A nanobody against a CDC48 N-terminal subdomain protein

A surface that mixes charged and nonpolar groups poses a double problem: a binder must cover the hydrocarbon while leaving each charge access to water or a partner. The site studied here, on a CDC48 N-terminal subdomain-containing protein from Thermoproteaceae, was such a mixture, spread over helix, strand and loop. All structures and outcomes below are a model's predictions, plausible but never checked by measurement.

Target sequence: MSEGKPSESKPARKLLIPSFLTPSGIRPEEKRERRERRLRIRRRSDVDEGKAKMNPETMKELEIRDKVEVVLVGGGSRERRYVFTVIPSEDVPRNEVWCNEEEMRRLGVADNSIATVRAPRE

Starting nanobody: EVQLVESGGGLVQAGGSLRLFCAASGFTVSYWSMAWLRQAPGKRREWVALITSSGSTNYADSVKDRFTISRDNAKNTVSLQMNSLKPEDTAIYFCARLFTKEPDLWGQGTQVTVSS

Co-folded model of the target and the binder:
């Protein structure tokens, strides 16, 4: 909570001026393309089924808030797409996404699998 | 869709108490940092109280020891108990979800008016 939440210098995007207190300041260009990144899946017992934990900074960079789409390409080049409710957690490394161990096992997703991660379309 | 709805505002005499409620839908409040902010007429919106996902709390100096933020995970709500109210506490109070220390979701606000 520094400098009066949030922040005051240049208002449009930072601190203390109407735009930084409005819900709108994050996504002017996002409507044209979805940001995505390849992250390493970790199978964790401390993540509930249907959930995924992600580093908050990675979420911010990818414009992810409440839901995350995780996309895997199998050996046959067919995409498998899964949507999880995301939980922000500082404990998660920026290059990882943490998923439920039993759920990943059922889906045939090995620990340390590389997946494309992005905000879902809807 | 994600939404926050505040309630519990009203008119109260100085020295009185009031409890505000913030109901969340579309997301689980315990996964996020949540805050109360307020805006008095002609003033900038200022933060009031914060509760983190781990349950840690923080308060603006002007309300410390008089206000208590709390969370009810079963009801998916955040509340603000306001005691020893002063006319200076008169404002519209907003519930907000925080992401990376900045609000990314707001409620419509609820008016609190403290008369002398």
């Amino acid at each position: 909570m520094s400098e009066g939440k949030p922040s005051e210098s240049k208002p449009a995007r930072k601190l203390l001026i109407p735009s930084f207190l409005t819900p709108s300041g994050i996504r002017p260009e996002e409507k044209r393309e979805r940001r995505e990144r390849r992250l390493r899946i970790r199978r964790r017992s401390d993540v509930d089924e249907g959930k995924a934990k992600m580093n908050p900074e990675t979420m911010k960079e990818l414009e992810i808030r409440d839901k995350v789409e995780v996309v895997l390409v199998g050996g046959g080049s067919r995409e498998r797409r899964y949507v999880f409710t995301v939980i922000p957690s500082e404990d998660v490394p920026r290059n990882e996404v943490w998923c439920n161990e039993e759920e990943m096992r059922r889906l045939g997703v090995a620990d340390n699998s590389i997946a494309t991660v992005r905000a879902p379309r809807e | 869709e994600v939404q926050l709805v505040e309630s519990g505002g009203g008119l109260v005499q100085a020295g009185g108490s009031l409890r505000l409620f913030c109901a969340a839908s579309g997301f689980t409040v315990s996964y996020w940092s949540m805050a109360w902010l307020r805006q008095a007429p002609g003033k900038r919106r200022e933060w009031v109280a914060l509760i983190t996902s781990s349950g840690s709390t923080n308060y603006a100096d002007s309300v410390k020891d008089r206000f208590t933020i709390s969370r009810d995970n079963a009801k998916n709500t955040v509340s603000l108990q306001m005691n020893s109210l002063k006319p200076e506490d008169t404002a519209i109070y907003f519930c907000a979800r925080l992401f990376t220390k900045e609000p990314d979701l707001w409620g419509q606000g609820t008016q609190v008016t403290v008369s002398s």

Residues are numbered sequentially along each chain, not by an antibody scheme. Every change was made in the nanobody, with the starting design as the first running best.

1. Tyr31Gln and Asp104Gln were made together. Tyr31, in CDR1, had rested against the target's Lys51 and Ile87, while Asp104, in CDR3, formed a salt bridge with its Arg65. Carrying both, the nanobody was probably a far weaker binder than the running best. The model found no reliable placement for it, and the effects of losing a ring and a charge could not be separated.

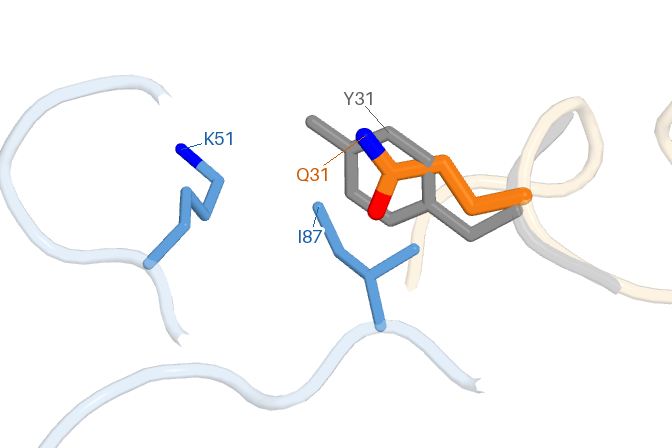
Tyr31Gln overlaid on the earlier pose, with the old side chain gray, the new one orange and the target's Lys51 and Ile87 blue. Dashes in these pictures mark polar contacts in a single prediction; only those that persist from model to model count as bonds in the text.

2. Trp32Gln replaced a CDR1 indole that lay against the target's Arg65 and Pro88. Versus the running best, the variant was predicted to bind far worse. Its position was uncertain; a small amide probably could not replace the broad face that an indole offers to proline and arginine.

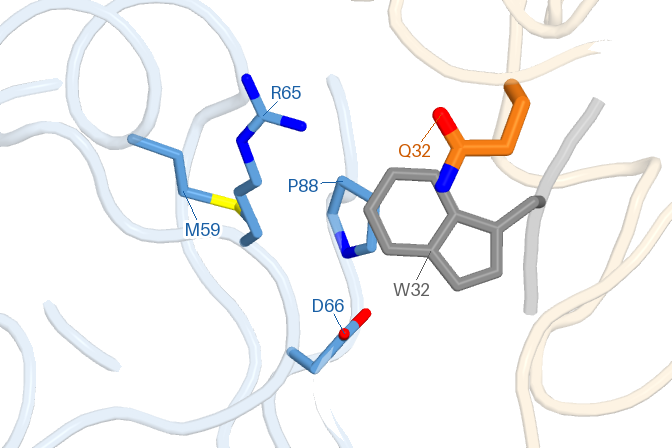
Trp32Gln beside the target's Met59, Arg65, Asp66 and Pro88.

3. Ser30Arg changed a CDR1 residue with no lasting target contact. With this change, the running best was expected to be roughly matched as a binder. The nanobody shifted, but the arginine found no steady partner either. Ser30 was retained.

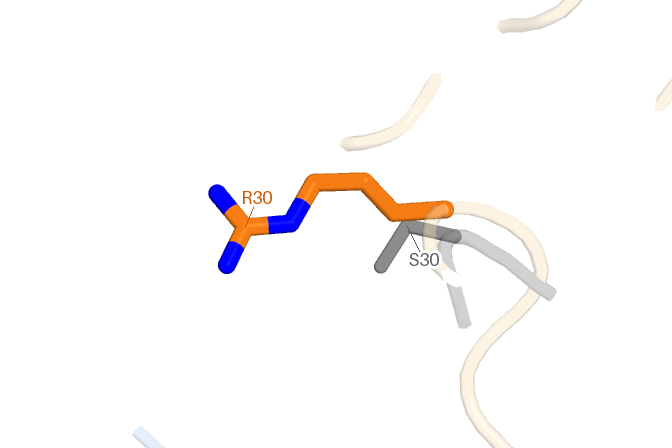
Ser30Arg, with no target residue near enough to be drawn.

4. Thr100Gln lengthened a CDR3 side chain that touched the target's Pro56 and Lys60. Carrying it, the nanobody was probably much the same binder as the running best. In an altered pose, glutamine kept Pro56 and traded Lys60 for a hydrogen bond to Glu57, apparently an even exchange. Thr100 stayed.

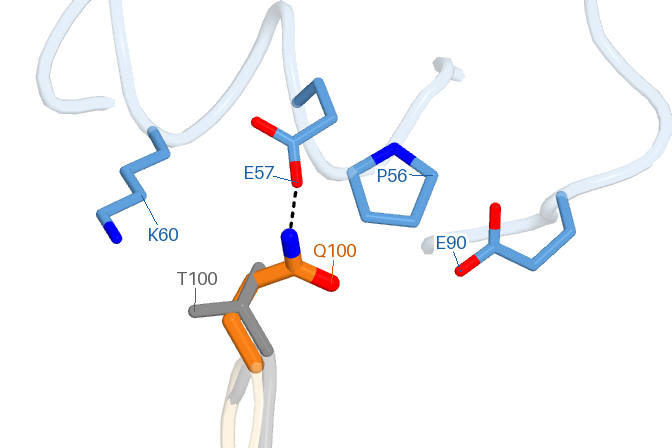
Thr100Gln near the target's Pro56, Glu57 and Lys60.

5. Asp104Leu removed the carboxylate paired with the target's Arg65. Versus the running best, predicted binding was far worse. No dependable complex emerged, perhaps because leucine offered nothing polar to a charged neighbor.

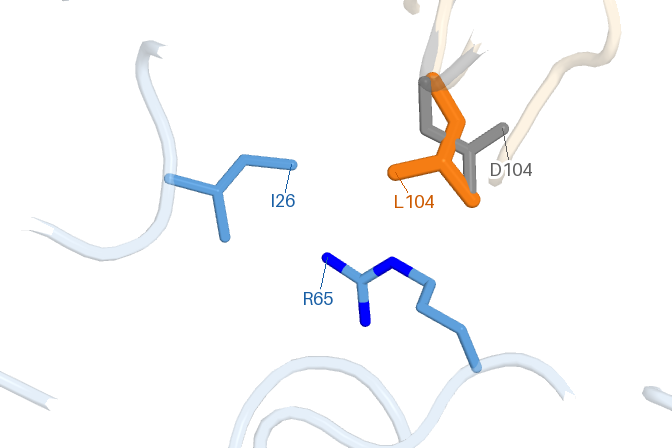
Asp104Leu overlaid on the earlier pose, near the target's Ile26 and Arg65.

6. Tyr31Ile replaced the ring against the target's Lys51 and Ile87, and Leu50Tyr enlarged a CDR2 residue without steady contact. With both in place, the running best was expected to remain much the better binder. The variant could not be placed with confidence, and either change might have been responsible.

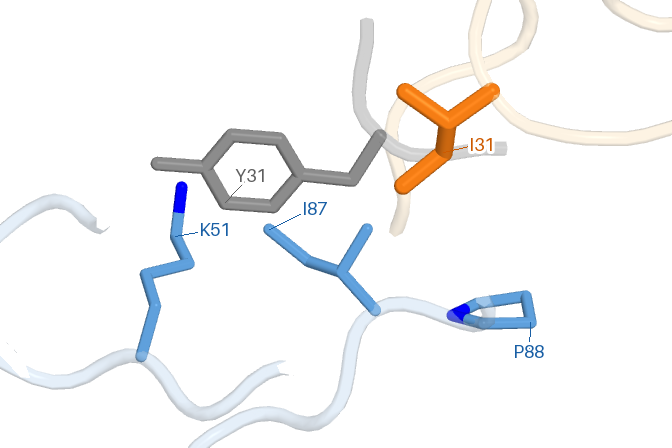
Tyr31Ile beside the target's Lys51, Ile87 and Pro88.

7. Tyr31Trp put a larger ring where tyrosine had met the target's Lys51 and Ile87. Carrying it, the nanobody was probably a weaker binder than the running best. Tryptophan kept both contacts and reached Thr85 as the nanobody moved. The contacts alone did not explain the loss, though the extra bulk may have disturbed the fit.

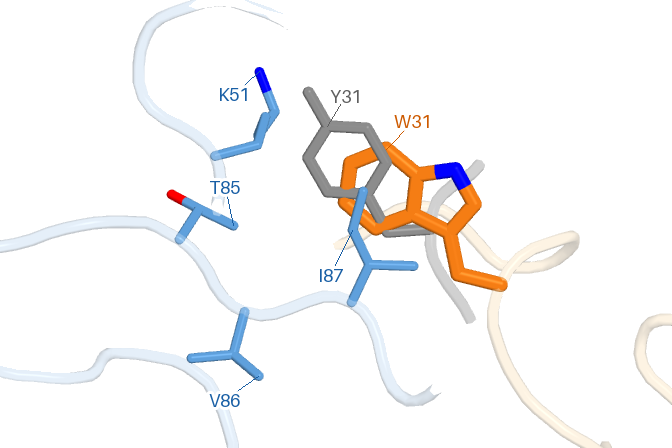
Tyr31Trp along the target's Lys51, Thr85, Val86 and Ile87.

8. Arg97Lys and Phe99Ile altered CDR3, where Arg97 formed a salt bridge with the target's Asp66 and Phe99 lay against its Pro56, Met59, Lys60 and Arg65. Versus the running best, the pair was predicted to bind far worse, with no settled pose. Charge and hydrophobicity were conserved, so the shape of either side chain may have mattered.

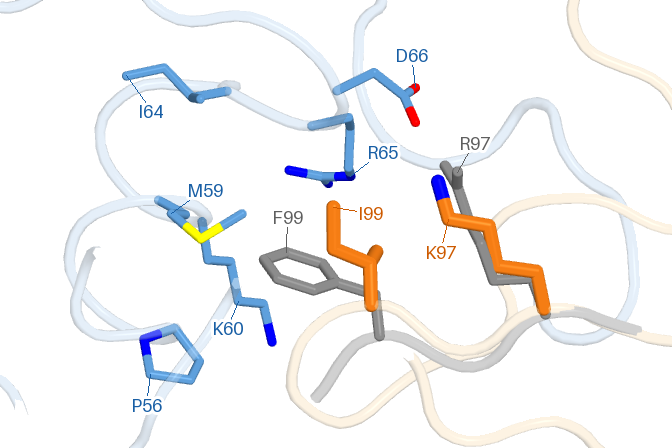
Arg97Lys and Phe99Ile overlaid on the earlier pose, near the target's Pro56, Met59, Lys60, Arg65 and Asp66.

9. Arg97Glu reversed the charge that paired with the target's Asp66. With this change, the running best was expected to be the better binder by far. No reliable arrangement was found, probably because attraction had become repulsion between carboxylates.

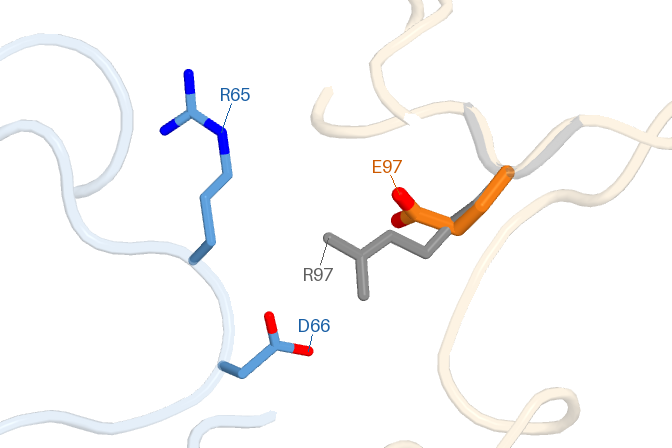
Arg97Glu overlaid on the earlier pose, facing the target's Arg65 and Asp66.

10. Phe99Tyr added a hydroxyl to the ring lying among the target's Pro56, Met59, Lys60 and Arg65. Carrying it, the nanobody was probably a much weaker binder than the running best. Its placement became uncertain, suggesting that this patch had little room for added length or a buried polar group.

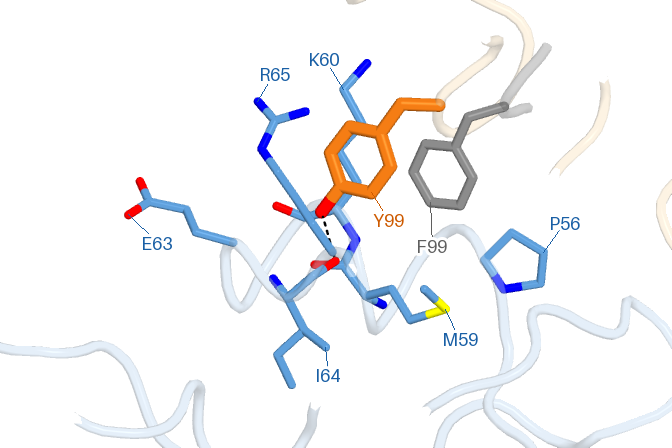
Phe99Tyr among the target's Pro56, Met59, Lys60, Ile64 and Arg65.

11. Phe27Asp and Tyr31Ile were combined in CDR1. Phe27 had only grazed the target's Asp66, while Tyr31 covered its Lys51 and Ile87. Versus the running best, the variant was predicted to bind far worse and had no well-defined pose. A new acid near Asp66 and the missing tyrosine were both plausible causes.

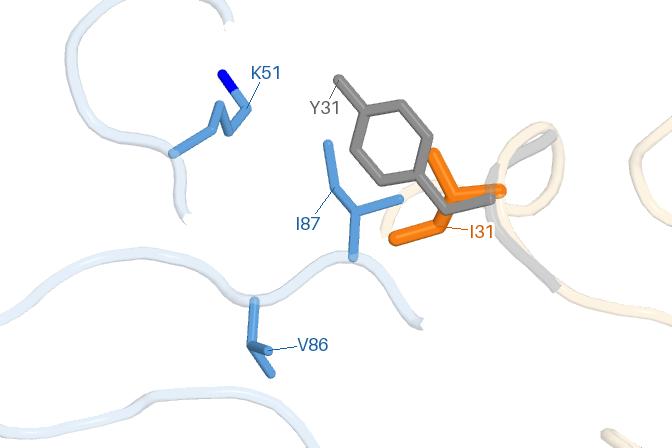
Tyr31Ile overlaid on the earlier pose, beside the target's Lys51, Val86 and Ile87.

12. Thr28Glu placed an acid at a CDR1 position that had made no lasting contact. With this change, the running best was expected to be outperformed. The nanobody repositioned and Glu28 formed a salt bridge with the target's Lys51, the likely source of the gain. This variant became the running best.

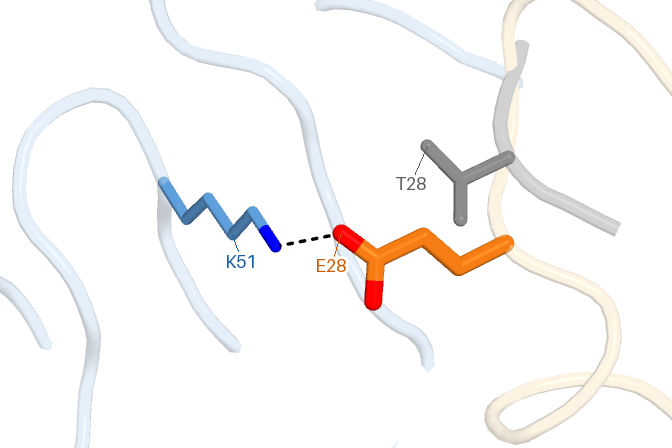
Thr28Glu with the target's Lys51.

13. Tyr31Arg replaced a ring that now rested on the target's Ile87. Carrying it, the nanobody was probably a far weaker binder than the running best. The model could not settle on a complex; a cation was presumably ill suited to covering isoleucine close to Lys51.

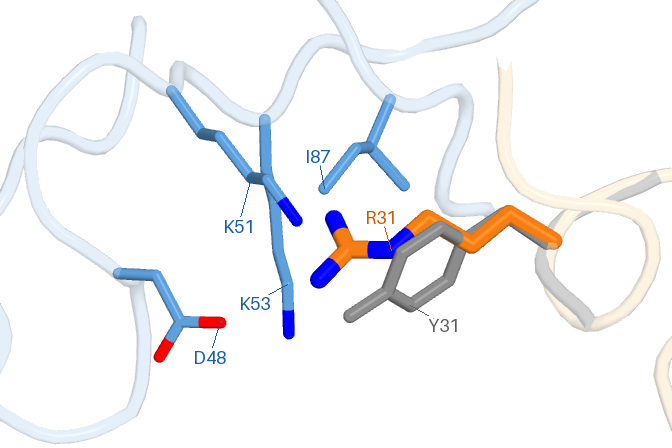
Tyr31Arg overlaid on the earlier pose, near the target's Asp48, Lys51, Lys53 and Ile87.

14. Leu98Met and Asp104Gln were made together in CDR3. Leu98 had no steady contact, and Asp104 still paired with the target's Arg65. Versus the running best, the variant was predicted to bind better, and both changes were carried forward. Met98 also stayed clear of the target, while Gln104 lay against Arg65 and made a backbone hydrogen bond with it. As the pose adjusted, the nanobody's Phe99 left Arg65 and its Arg97 came near that like charge. The salt bridge was evidently dispensable, though neither change could be credited alone.

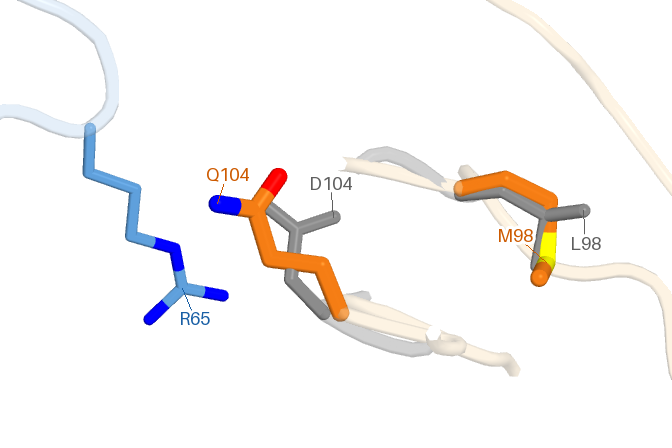
Leu98Met and Asp104Gln, with the target's Arg65.

15. Tyr31Ile, now made alone, replaced the ring on the target's Ile87. With this change, the running best was expected to remain much the stronger binder. Isoleucine still touched Ile87, but the nanobody was displaced. A short, branched side chain apparently could not substitute for the flat ring.

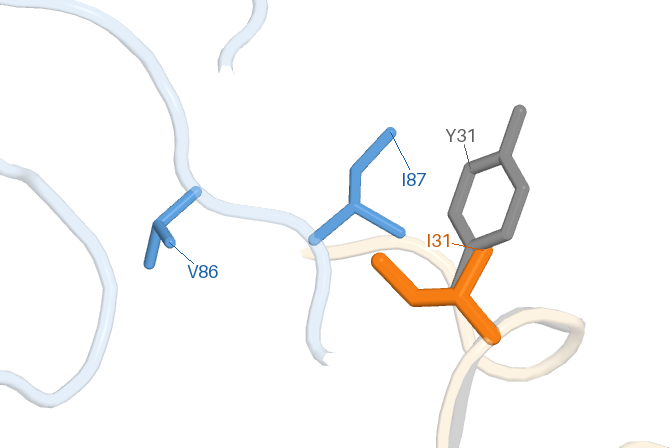
Tyr31Ile near the target's Val86 and Ile87, with the old binder overlaid on the new pose.

16. Tyr31Arg was tried on the updated running best, where tyrosine still met the target's Ile87. Carrying it, the nanobody was probably a far weaker binder. Again no trustworthy pose appeared, so the CDR3 changes seemed not to have eased the need for tyrosine.

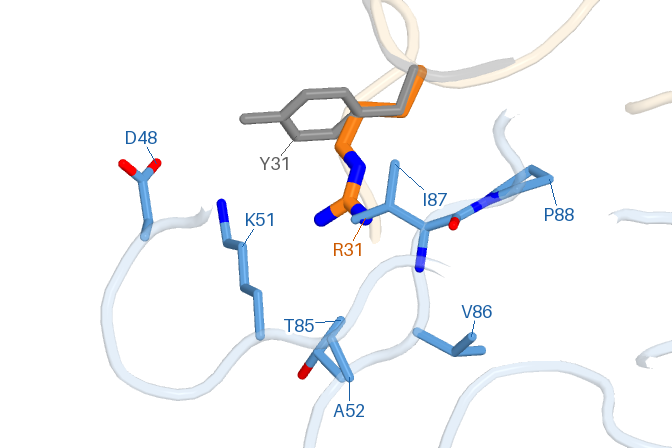
Tyr31Arg overlaid on the earlier pose, near the target's Asp48, Lys51, Ile87 and Pro88.

17. Trp32Tyr shrank the ring on the target's Pro88, and Phe99Trp enlarged the one against its Pro56, Met59 and Lys60. Versus the running best, predicted binding was far worse, and the placement was unresolved. Lost coverage at 32, crowding at 99, or both could have been responsible.

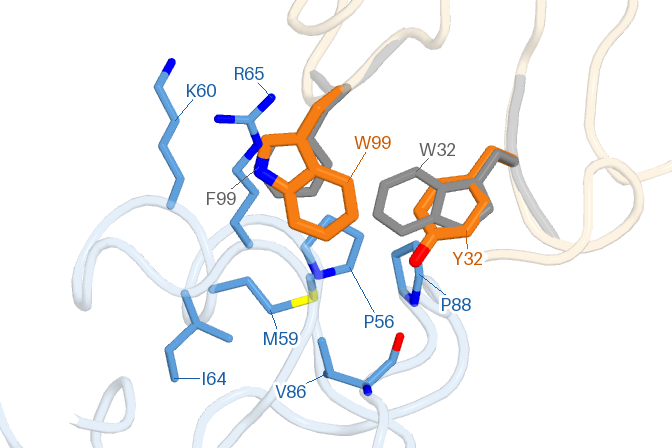
Trp32Tyr and Phe99Trp overlaid on the earlier pose, near the target's Pro56, Met59, Lys60 and Pro88.

18. Phe99Leu put a smaller aliphatic group against the target's Pro56, Met59 and Lys60. With this change, the running best was expected to be outperformed. Leucine kept those contacts and added Pro88. The nanobody resettled, bringing its Trp32 onto Met59, its Thr100 onto Glu57 and its Glu102 into a salt bridge with Lys60. Less bulk probably allowed a closer fit, and this variant became the running best.

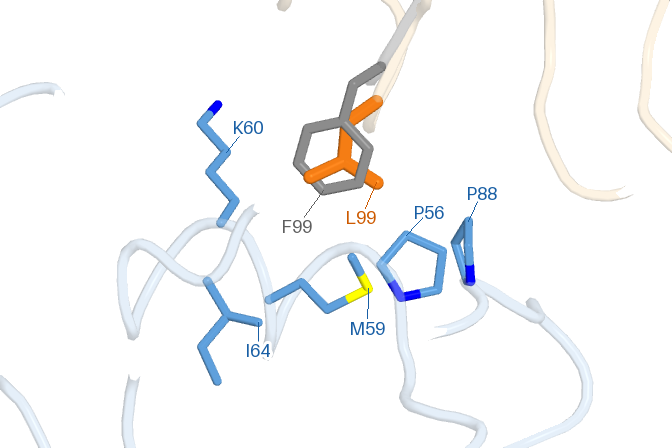
Phe99Leu among the target's Pro56, Met59, Lys60, Ile64 and Pro88.

19. Gln104Asp restored the original acid where glutamine made a backbone hydrogen bond with the target's Arg65. Carrying it, the nanobody was probably a weaker binder than the running best. The hydrogen bond survived, but no salt bridge returned, and in the shifted pose Trp32 lost the target's Met59 and Leu99 its Lys60. Glutamine, which seemed to support packing elsewhere, was retained.

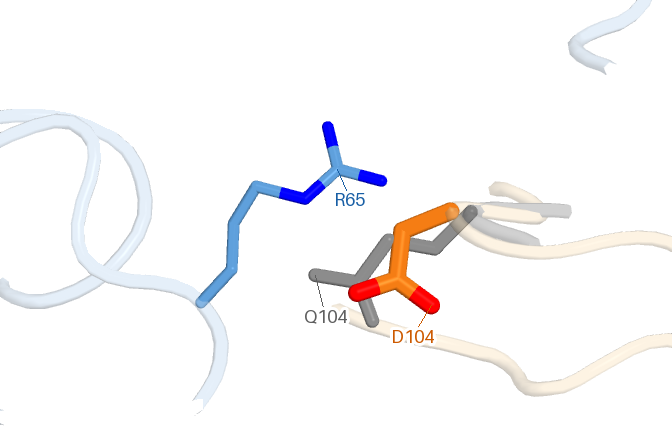
Gln104Asp beside the target's Arg65, with the old binder overlaid on the new pose.

The best design overall was variant 18, carrying Thr28Glu, Leu98Met, Phe99Leu and Asp104Gln. It was predicted to bind far better than the starting nanobody, with a confidently modelled interface.

Final sequence: EVQLVESGGGLVQAGGSLRLFCAASGFEVSYWSMAWLRQAPGKRREWVALITSSGSTNYADSVKDRFTISRDNAKNTVSLQMNSLKPEDTAIYFCARMLTKEPQLWGQGTQVTVSS

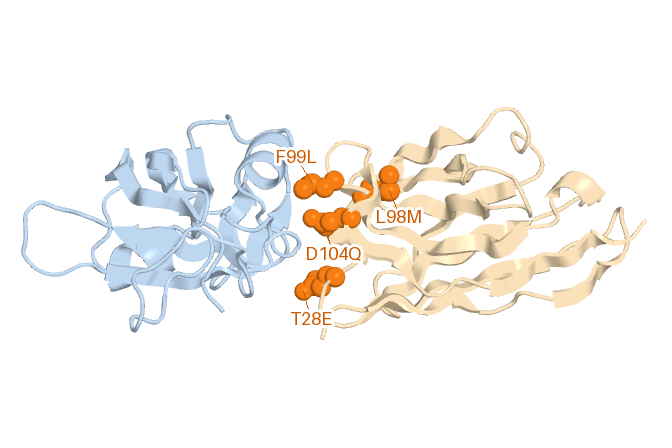
The final complex, with the target pale blue, the nanobody pale orange and the changed side chains as orange spheres.

The predictions favored a closely fitted nonpolar center bordered by complementary charges. At the center, they preferred the nanobody's Leu99 against the target's Pro56, Met59, Lys60 and Pro88, and Trp32 over Met59 and Pro88. Tyr31 covered Ile87 and, in the final model, hydrogen-bonded to Lys51; no replacement tried matched it.

Around this center, the models favored an acid at nanobody position 28 for the target's Lys51 and arginine at 97 for Asp66, and they placed Glu102 against Lys60. Beside Arg65, neutral, polar Gln104 was preferred to aspartate in the final setting. Positions 30 and 100 tolerated the changes tried, and the contribution of Met98 remained unknown.

The predictions argued against losing the rings at 31 or 32, enlarging the side chains at 31 or 99, and placing an acid at 97 or leucine at 104.